# Nanobody substitutions against a GIY-YIG nuclease family protein

The target is a GIY-YIG nuclease family protein from Pelagerythrobacter marinus.

Target sequence: MSVYFMTCRSLGQVKIGHSCNPQRRLETLQSGCPMPLVIEATMRGGRAQEMALHSRFAAHRRQGEWFELTPEIDALITERRRAQNDKWFKRQGLVSELEKAA

Starting nanobody, numbered sequentially along the chain: EVQLVESGGGLVEAGGSLRLSCVASGLTSSIDSMAWFRQVPGQEREFVSHIFWTGDRKYYADSVKGRFTISRDNAKNAMYLQMNELKPDDTAVYYCAARGYIGFIGITVENAKFWGQGTQVTVSS

The two are predicted to dock like this:
Amino acid sequence: MSVYFMTCRSLGQVKIGHSCNPQRRLETLQSGCPMPLVIEATMRGGRAQEMALHSRFAAHRRQGEWFELTPEIDALITERRRAQNDKWFKRQGLVSELEKAA
Amino acid sequence: EVQLVESGGGLVEAGGSLRLSCVASGLTSSIDSMAWFRQVPGQEREFVSHIFWTGDRKYYADSVKGRFTISRDNAKNAMYLQMNELKPDDTAVYYCAARGYIGFIGITVENAKFWGQGTQVTVSS
């Protein structure tokens, strides 16, 4: 069971949910949504972890499990995504490099 | 539907440089990452480099690190591979690959959604 951060960057929103198969969940949601959706990060946990995140970010809720993609939430997603990306590529025998700031 | 078109391949002497381009067209909002792979006839496609549309990290195979640089131009829906200090072992068909929906793992040959037709790079000694 994983908590997922599914972003719609064109609308500046993120869905914080949980699923045993986040990729299948996204495929289902994307088929009914004309805006591009991306699972940018996951973490271990189920409903309890999801509810903790919902409570933490309650002031930024838009509707249901969707929240404004605020700088704080974006930073959380970015930190987790970078860790997951680096771990995945390390398992492939690859070394990560940061993109230089413009 | 997304179409990927590679360009910039050719014949170059060892030690030389080439810059590959991959331009995406169609429903480009459906992709979240792109990668370069290469293939020598009779071998499997080999990972070269990867870039996420929404990330700030670049990834390279050990054999090309320090010589190749991946970059992107989101306004043009384009990805580039600057290849410096080319060696005969870099000779291959280079493929652009793209995938959407999952921004926390890299593209593999198995999970790529879209592929270009490839561009030949030949490095003579």

All structures and outcomes described here are computed from models of the binding interface, not measured.

## Trial 1: Ser29Arg

On a first look, Ser29Arg in CDR1 seems neutral for predicted binding. The serine only grazes target Pro36, and the arginine does the same. The longer, positively charged side chain finds no new partner, so the starting design remains the baseline.

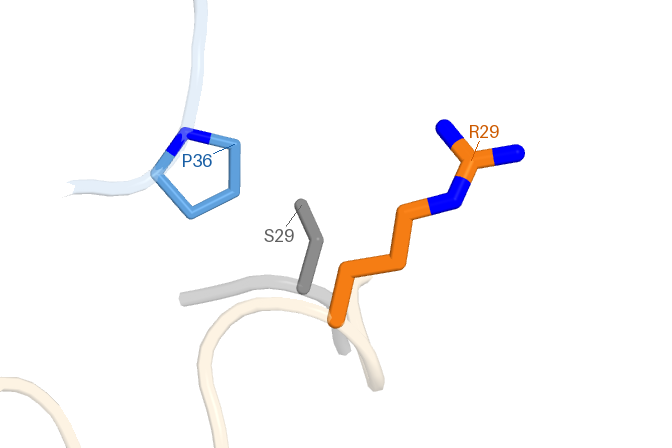
Ser29Arg beside target Pro36, with the old side chain in gray, the new one in orange and the target in blue. Only one of the repeated predictions is pictured each time, with dashes for its possible hydrogen bonds; the text goes by what most predictions agree on, which may be fewer bonds.

## Trial 2: Ser30Phe

The Ser30Phe substitution in CDR1 is predicted to help binding. Serine has no consistent contact with the target, whereas phenylalanine rests against target Pro36. Aromatic rings often sit favorably on proline, which plausibly explains the gain. Elsewhere, binder Phe52 picks up contact with target Arg81, and binder Arg57 loses its packing against target Asp86. This variant becomes the baseline.

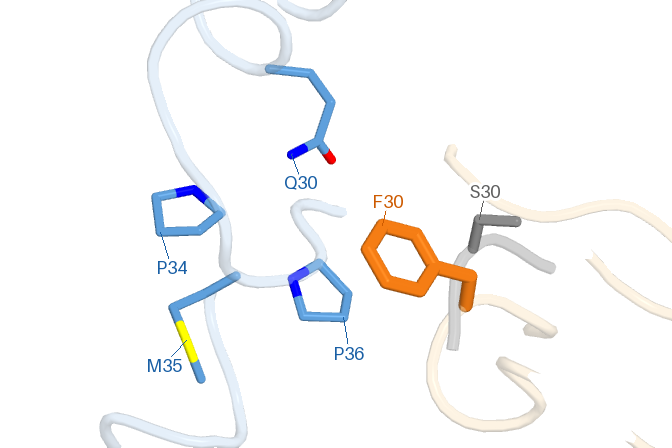
Ser30Phe with target Gln30, Pro34, Met35 and Pro36.

## Trial 3: Gly106Asn

The binder with Gly106Asn in CDR3 is a far weaker predicted hit than the baseline. Glycine lightly brushes target Trp88 and Phe89, and the asparagine variant cannot be placed reliably on the target. There may be no room for a side chain here, or the loop may need a backbone shape that glycine adopts most easily. Gly106 stays.

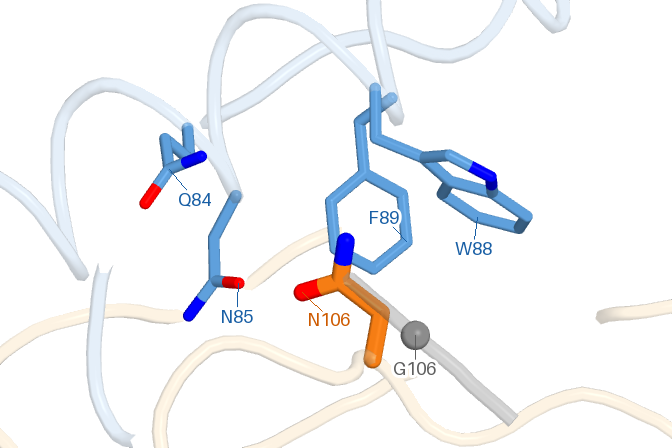
Gly106Asn with target Gln84, Asn85, Trp88 and Phe89.

## Trial 4: Asp56Glu

In the model, Asp56Glu in CDR2 seems binding-neutral. Both aspartate and glutamate form a salt bridge with target Arg82. The pairing apparently tolerates the longer side chain without benefiting from it, and the baseline keeps Asp56.

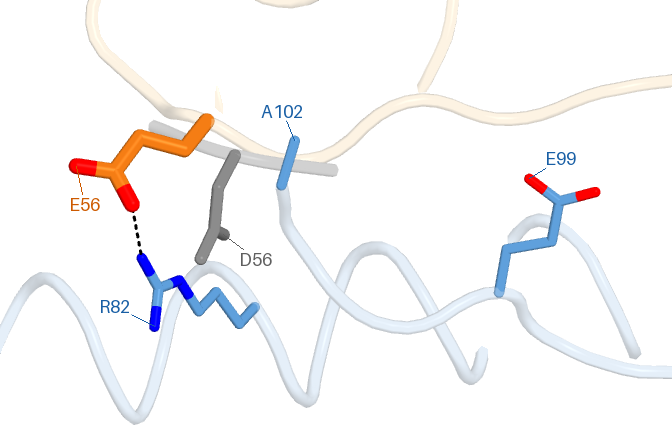
Asp56Glu with target Arg82, Glu99 and Ala102.

## Trial 5: Lys58Val

The Lys58Val substitution in CDR2 is neutral for computed binding. In this baseline, lysine makes only glancing contact with target Glu99. Valine lies against target Glu97, Leu98 and Glu99, and its backbone hydrogen-bonds to that of Glu97. Binder Phe52 meanwhile loses contact with target Arg81, which may offset the closer local fit. Lys58 is retained.

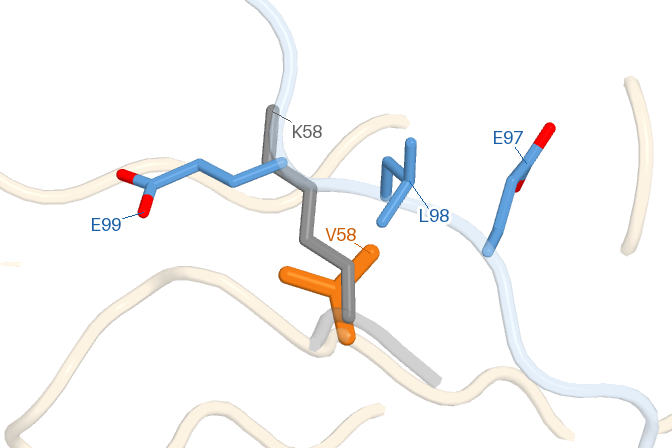
Lys58Val with target Glu97, Leu98 and Glu99.

## Trial 6: Ile107Phe

With Ile107Phe in CDR3, the nanobody is expected to bind far more weakly than the baseline. Isoleucine just reaches target Trp88, and the phenylalanine variant yields no dependable binding arrangement. A rigid ring may crowd the interface or reshape the loop, although there are no reliable new contacts to confirm this. The substitution is dropped.

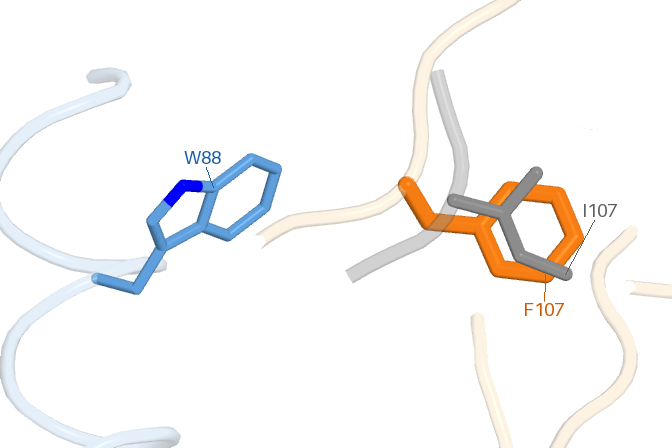
Ile107Phe near target Trp88, with the variant superimposed on the earlier design's pose.

## Trial 7: Lys58Arg

Lys58Arg in CDR2 appears to leave predicted binding about the same. Arginine keeps the positive charge and, like lysine, only skims target Glu99. Nearby, binder Arg57 gains a hydrogen bond to the backbone of target Glu99, while binder Asp56 loses its salt bridge with target Arg82. These changes may balance out, and the baseline is unchanged.

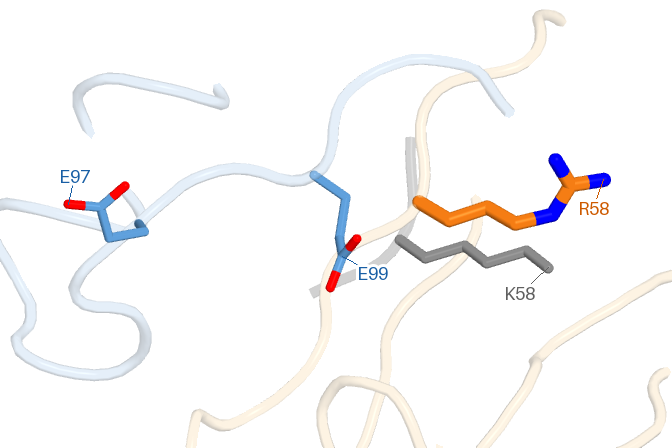
Lys58Arg with target Glu97 and Glu99.

## Trial 8: Gly106His

The Gly106His substitution in CDR3 is predicted to hurt binding severely. The glycine sits at the margin of target Trp88 and Phe89, and with histidine the model finds no convincing complex. Since an amide and an aromatic ring fare similarly, the likely problem is the loss of glycine's small size or backbone freedom. Gly106 is again kept.

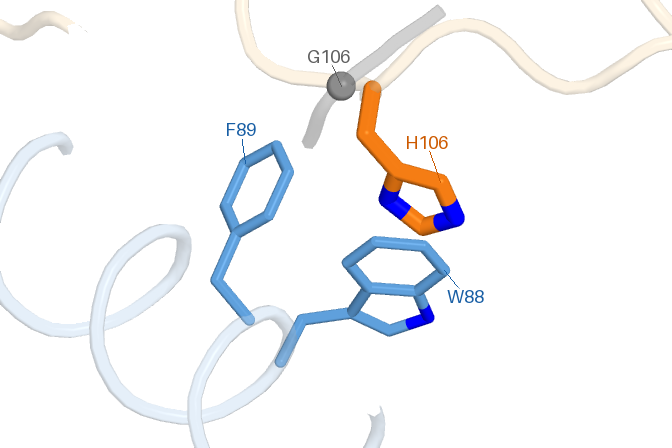
Gly106His with target Trp88 and Phe89.

## Trial 9: Thr108Phe

The binder with Thr108Phe in CDR3 is a much weaker computed hit than the baseline. Threonine nestles against target Trp88, but the placement of the phenylalanine variant is too uncertain to assign contacts. Although phenylalanine can stack with tryptophan, it may be too bulky for a space that threonine already fills. Thr108 stays.

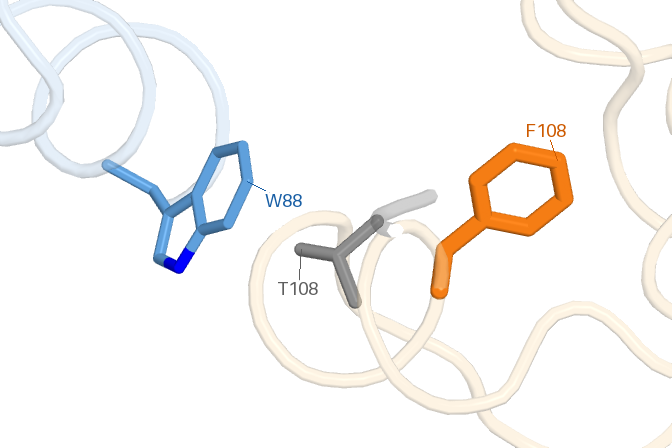
Thr108Phe near target Trp88, with the variant overlaid on the earlier design's pose.

## Trial 10: Ile105Tyr

In the prediction, Ile105Tyr in CDR3 seems to hurt binding. Isoleucine leans on target Trp88 while its backbone hydrogen-bonds to target Asn85. Tyrosine keeps the Trp88 contact but loses that bond. Binder Gly103 also loses its backbone hydrogen bonds to target Arg81 and Asn85, and binder Phe52 parts from Arg81. The larger ring probably displaces the loop backbone, and the substitution is not carried forward.

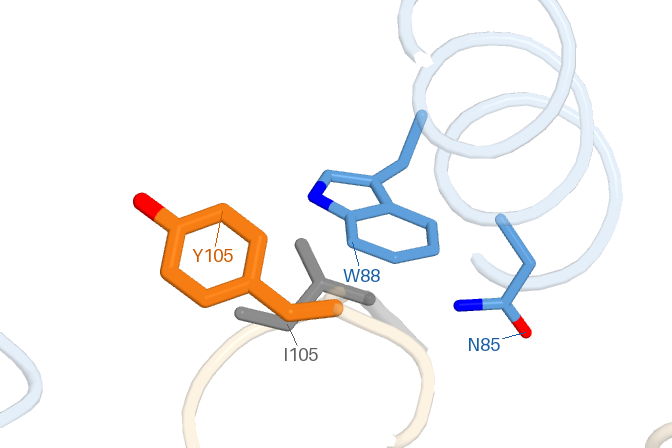
Ile105Tyr with target Asn85 and Trp88.

## Trial 11: Tyr101Gly

The Tyr101Gly substitution in CDR3 helps modelled binding. Tyrosine lies against target Leu26 and Gln30, and its backbone hydrogen-bonds to that of target Ile39. Glycine gives up the side-chain contacts but preserves the bond, and binder Phe30 now also reaches target Met35. Target Arg81 loses its salt bridge with binder Asp32, its contact with binder Phe52 and its hydrogen bond to the backbone of binder Gly103.

These contact changes are mostly losses and do not readily explain the gain. One possibility is that removing the ring lets CDR1 and CDR3 settle with less strain. Gly101 joins Phe30 in the new baseline.

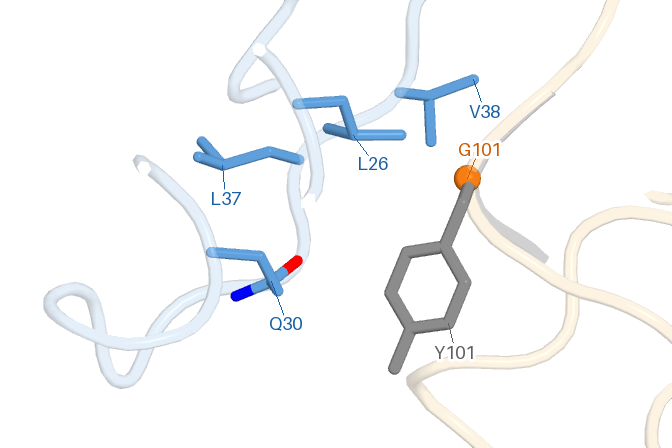
Tyr101Gly with target Leu26, Gln30, Leu37 and Val38.

## Trial 12: Phe30Tyr

The binder with Phe30Tyr in CDR1 is predicted to be comparable to the baseline. Phenylalanine contacts target Gln30, Met35 and Pro36. Tyrosine retains Gln30 and Pro36 but trades the Met35 contact for a hydrogen bond to the backbone of target Pro34. The shared aromatic ring appears to be what matters, and Phe30 is kept.

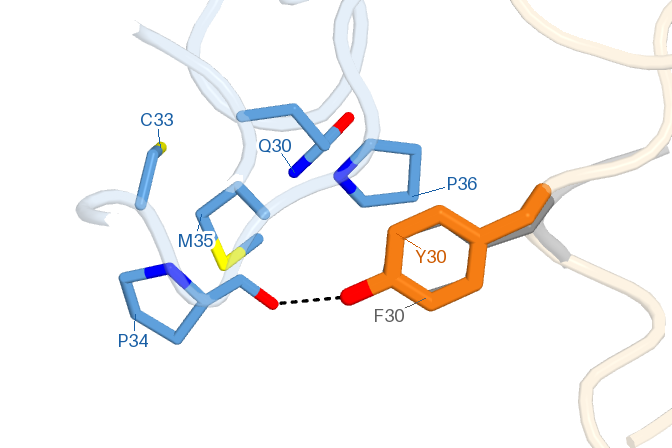
Phe30Tyr with target Gln30, Cys33, Pro34, Met35 and Pro36.

## Trial 13: Ile105Thr

Ile105Thr in CDR3 seems to help predicted binding. Like isoleucine, threonine sits against target Trp88 and hydrogen-bonds through its backbone to target Asn85, so the contacts alone do not account for the difference. A smaller, more polar branched residue may fit more easily, which would agree with the loss seen for bulky tyrosine. Thr105 enters the baseline alongside Phe30 and Gly101.

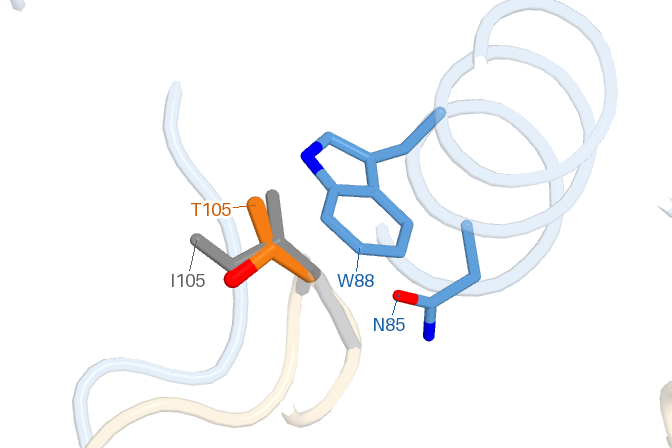
Ile105Thr with target Asn85 and Trp88.

## Trial 14: Ile102Gly

The Ile102Gly substitution in CDR3 sharply reduces computed binding. Isoleucine fits against target Gln23, Leu26 and Ile39, which glycine scarcely reaches. Binder Thr54 gains contact with target Arg9, and binder Phe104 gains a backbone hydrogen bond with target Ile39. However, binder Lys58 and Tyr60 lose their backbone pairing with target Glu97 and Val95, respectively, and Tyr60 no longer rests on Glu97. Ile102 probably acts as a hydrophobic anchor whose removal shifts the wider interface, and it stays in the baseline.

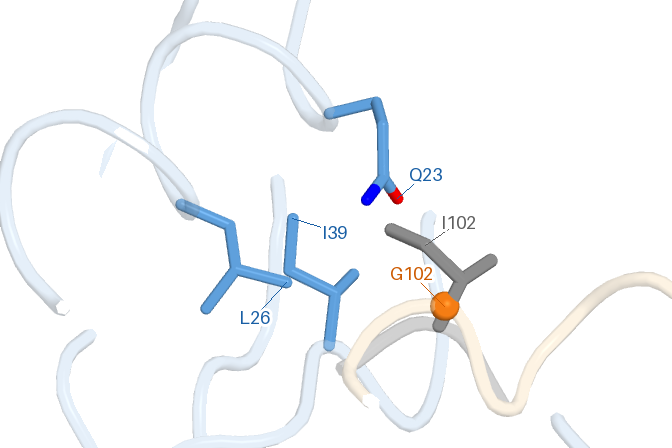
Ile102Gly with target Gln23, Leu26 and Ile39.

## Trial 15: Ile107Trp

The binder with Ile107Trp in CDR3 is a far weaker predicted hit than the baseline. Isoleucine grazes target Trp88, and tryptophan, despite its size, only brushes Trp88 and Phe89. Binder Phe52 exchanges target Phe89 for Arg81, binder Tyr60 loses its backbone bond with target Val95, and binder Phe104 loses contact with target Glu40. Together with the Ile107Phe result, this suggests that large rings here disturb the surrounding fit. Ile107 is retained.

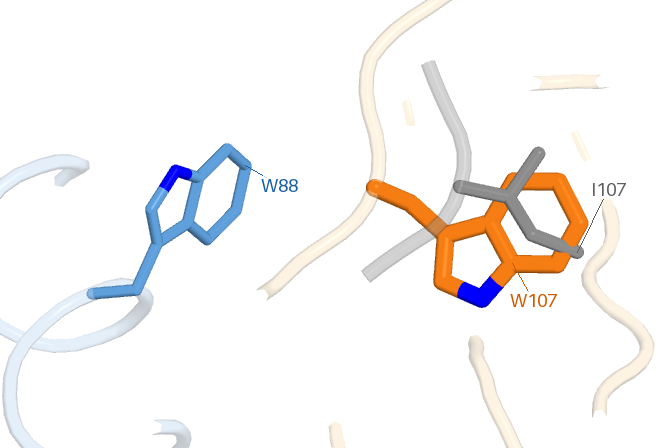
Ile107Trp with target Trp88.

## Trial 16: Gly101Tyr

In the model, Gly101Tyr, which restores the original CDR3 residue, seems to hurt binding greatly. Tyrosine regains target Leu26 and Gln30 and keeps the backbone bond with target Ile39. New hydrogen bonds link binder Asp62 to target Ser96 and binder Lys65 to the backbone of target Glu97. However, binder Phe30 loses target Met35, binder Lys58 loses its backbone bond with Glu97, and binder Tyr59 parts from Ser96.

The Met35 contact thus appears when Tyr101 is removed and disappears when it returns, supporting the inference that this ring hinders the fit elsewhere. The baseline keeps Gly101.

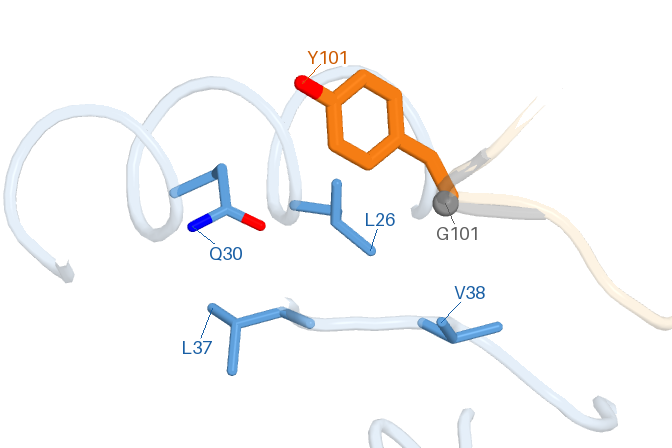
Gly101Tyr with target Leu26, Gln30, Leu37 and Val38.

## Ser30Phe, Tyr101Gly and Ile105Thr together

The best design overall carries Ser30Phe, Tyr101Gly and Ile105Thr. It is predicted to bind far better than the starting nanobody, and its interface is modelled with confidence.

Final sequence: EVQLVESGGGLVEAGGSLRLSCVASGLTSFIDSMAWFRQVPGQEREFVSHIFWTGDRKYYADSVKGRFTISRDNAKNAMYLQMNELKPDDTAVYYCAARGGIGFTGITVENAKFWGQGTQVTVSS

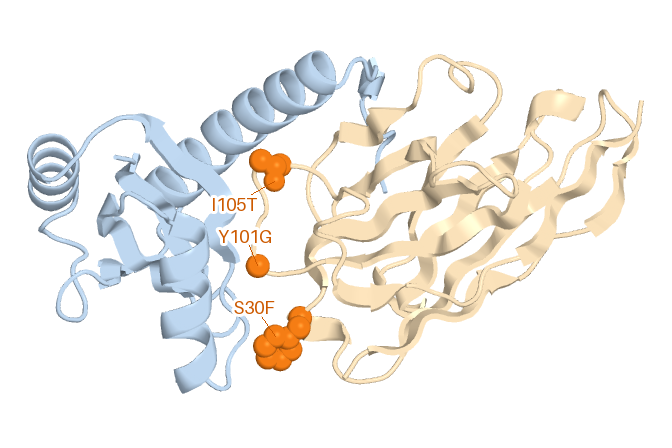
The whole final complex, with the target in pale blue, the binder in pale orange and the side chains that differ from the start as orange spheres.

## What the predictions favor against this target

The predictions favor a CDR3 that combines hydrophobic anchors with close backbone contact. Binder Ile102 supplies a nonpolar side chain for target Gln23, Leu26 and Ile39. The backbones of binder Gly101 and Gly103 pair with target Ile39, while those of Gly103 and Thr105 bond to target Asn85. Binder Phe104, which is not varied, covers target Ile39 through Thr42 and Gln84. Compact threonines at binder positions 105 and 108 suit target Trp88. In CDR1, either phenylalanine or tyrosine at position 30 suits the target loop around Pro36.

CDR2 and the framework carry most of the remaining interface. Binder Phe47, His50, Phe52 and Tyr59 surround target Phe89, and the backbones of binder Asp56, Lys58 and Tyr60 pair with target Glu99, Glu97 and Val95. Salt bridges join binder Asp56, Arg57 and Arg72 to target Arg82, Asp86 and Glu99, respectively. Of these binder positions, only 56 and 58 are varied: the first accepts either acidic residue, and the second accepts lysine, arginine or valine.

The predictions argue against removing the binder's Ile102 side chain, replacing Gly106, or placing tyrosine at 101 or 105, phenylalanine or tryptophan at 107, or phenylalanine at 108. They favor added aromatic bulk at position 30, with small residues where the CDR3 backbone lies close to the target.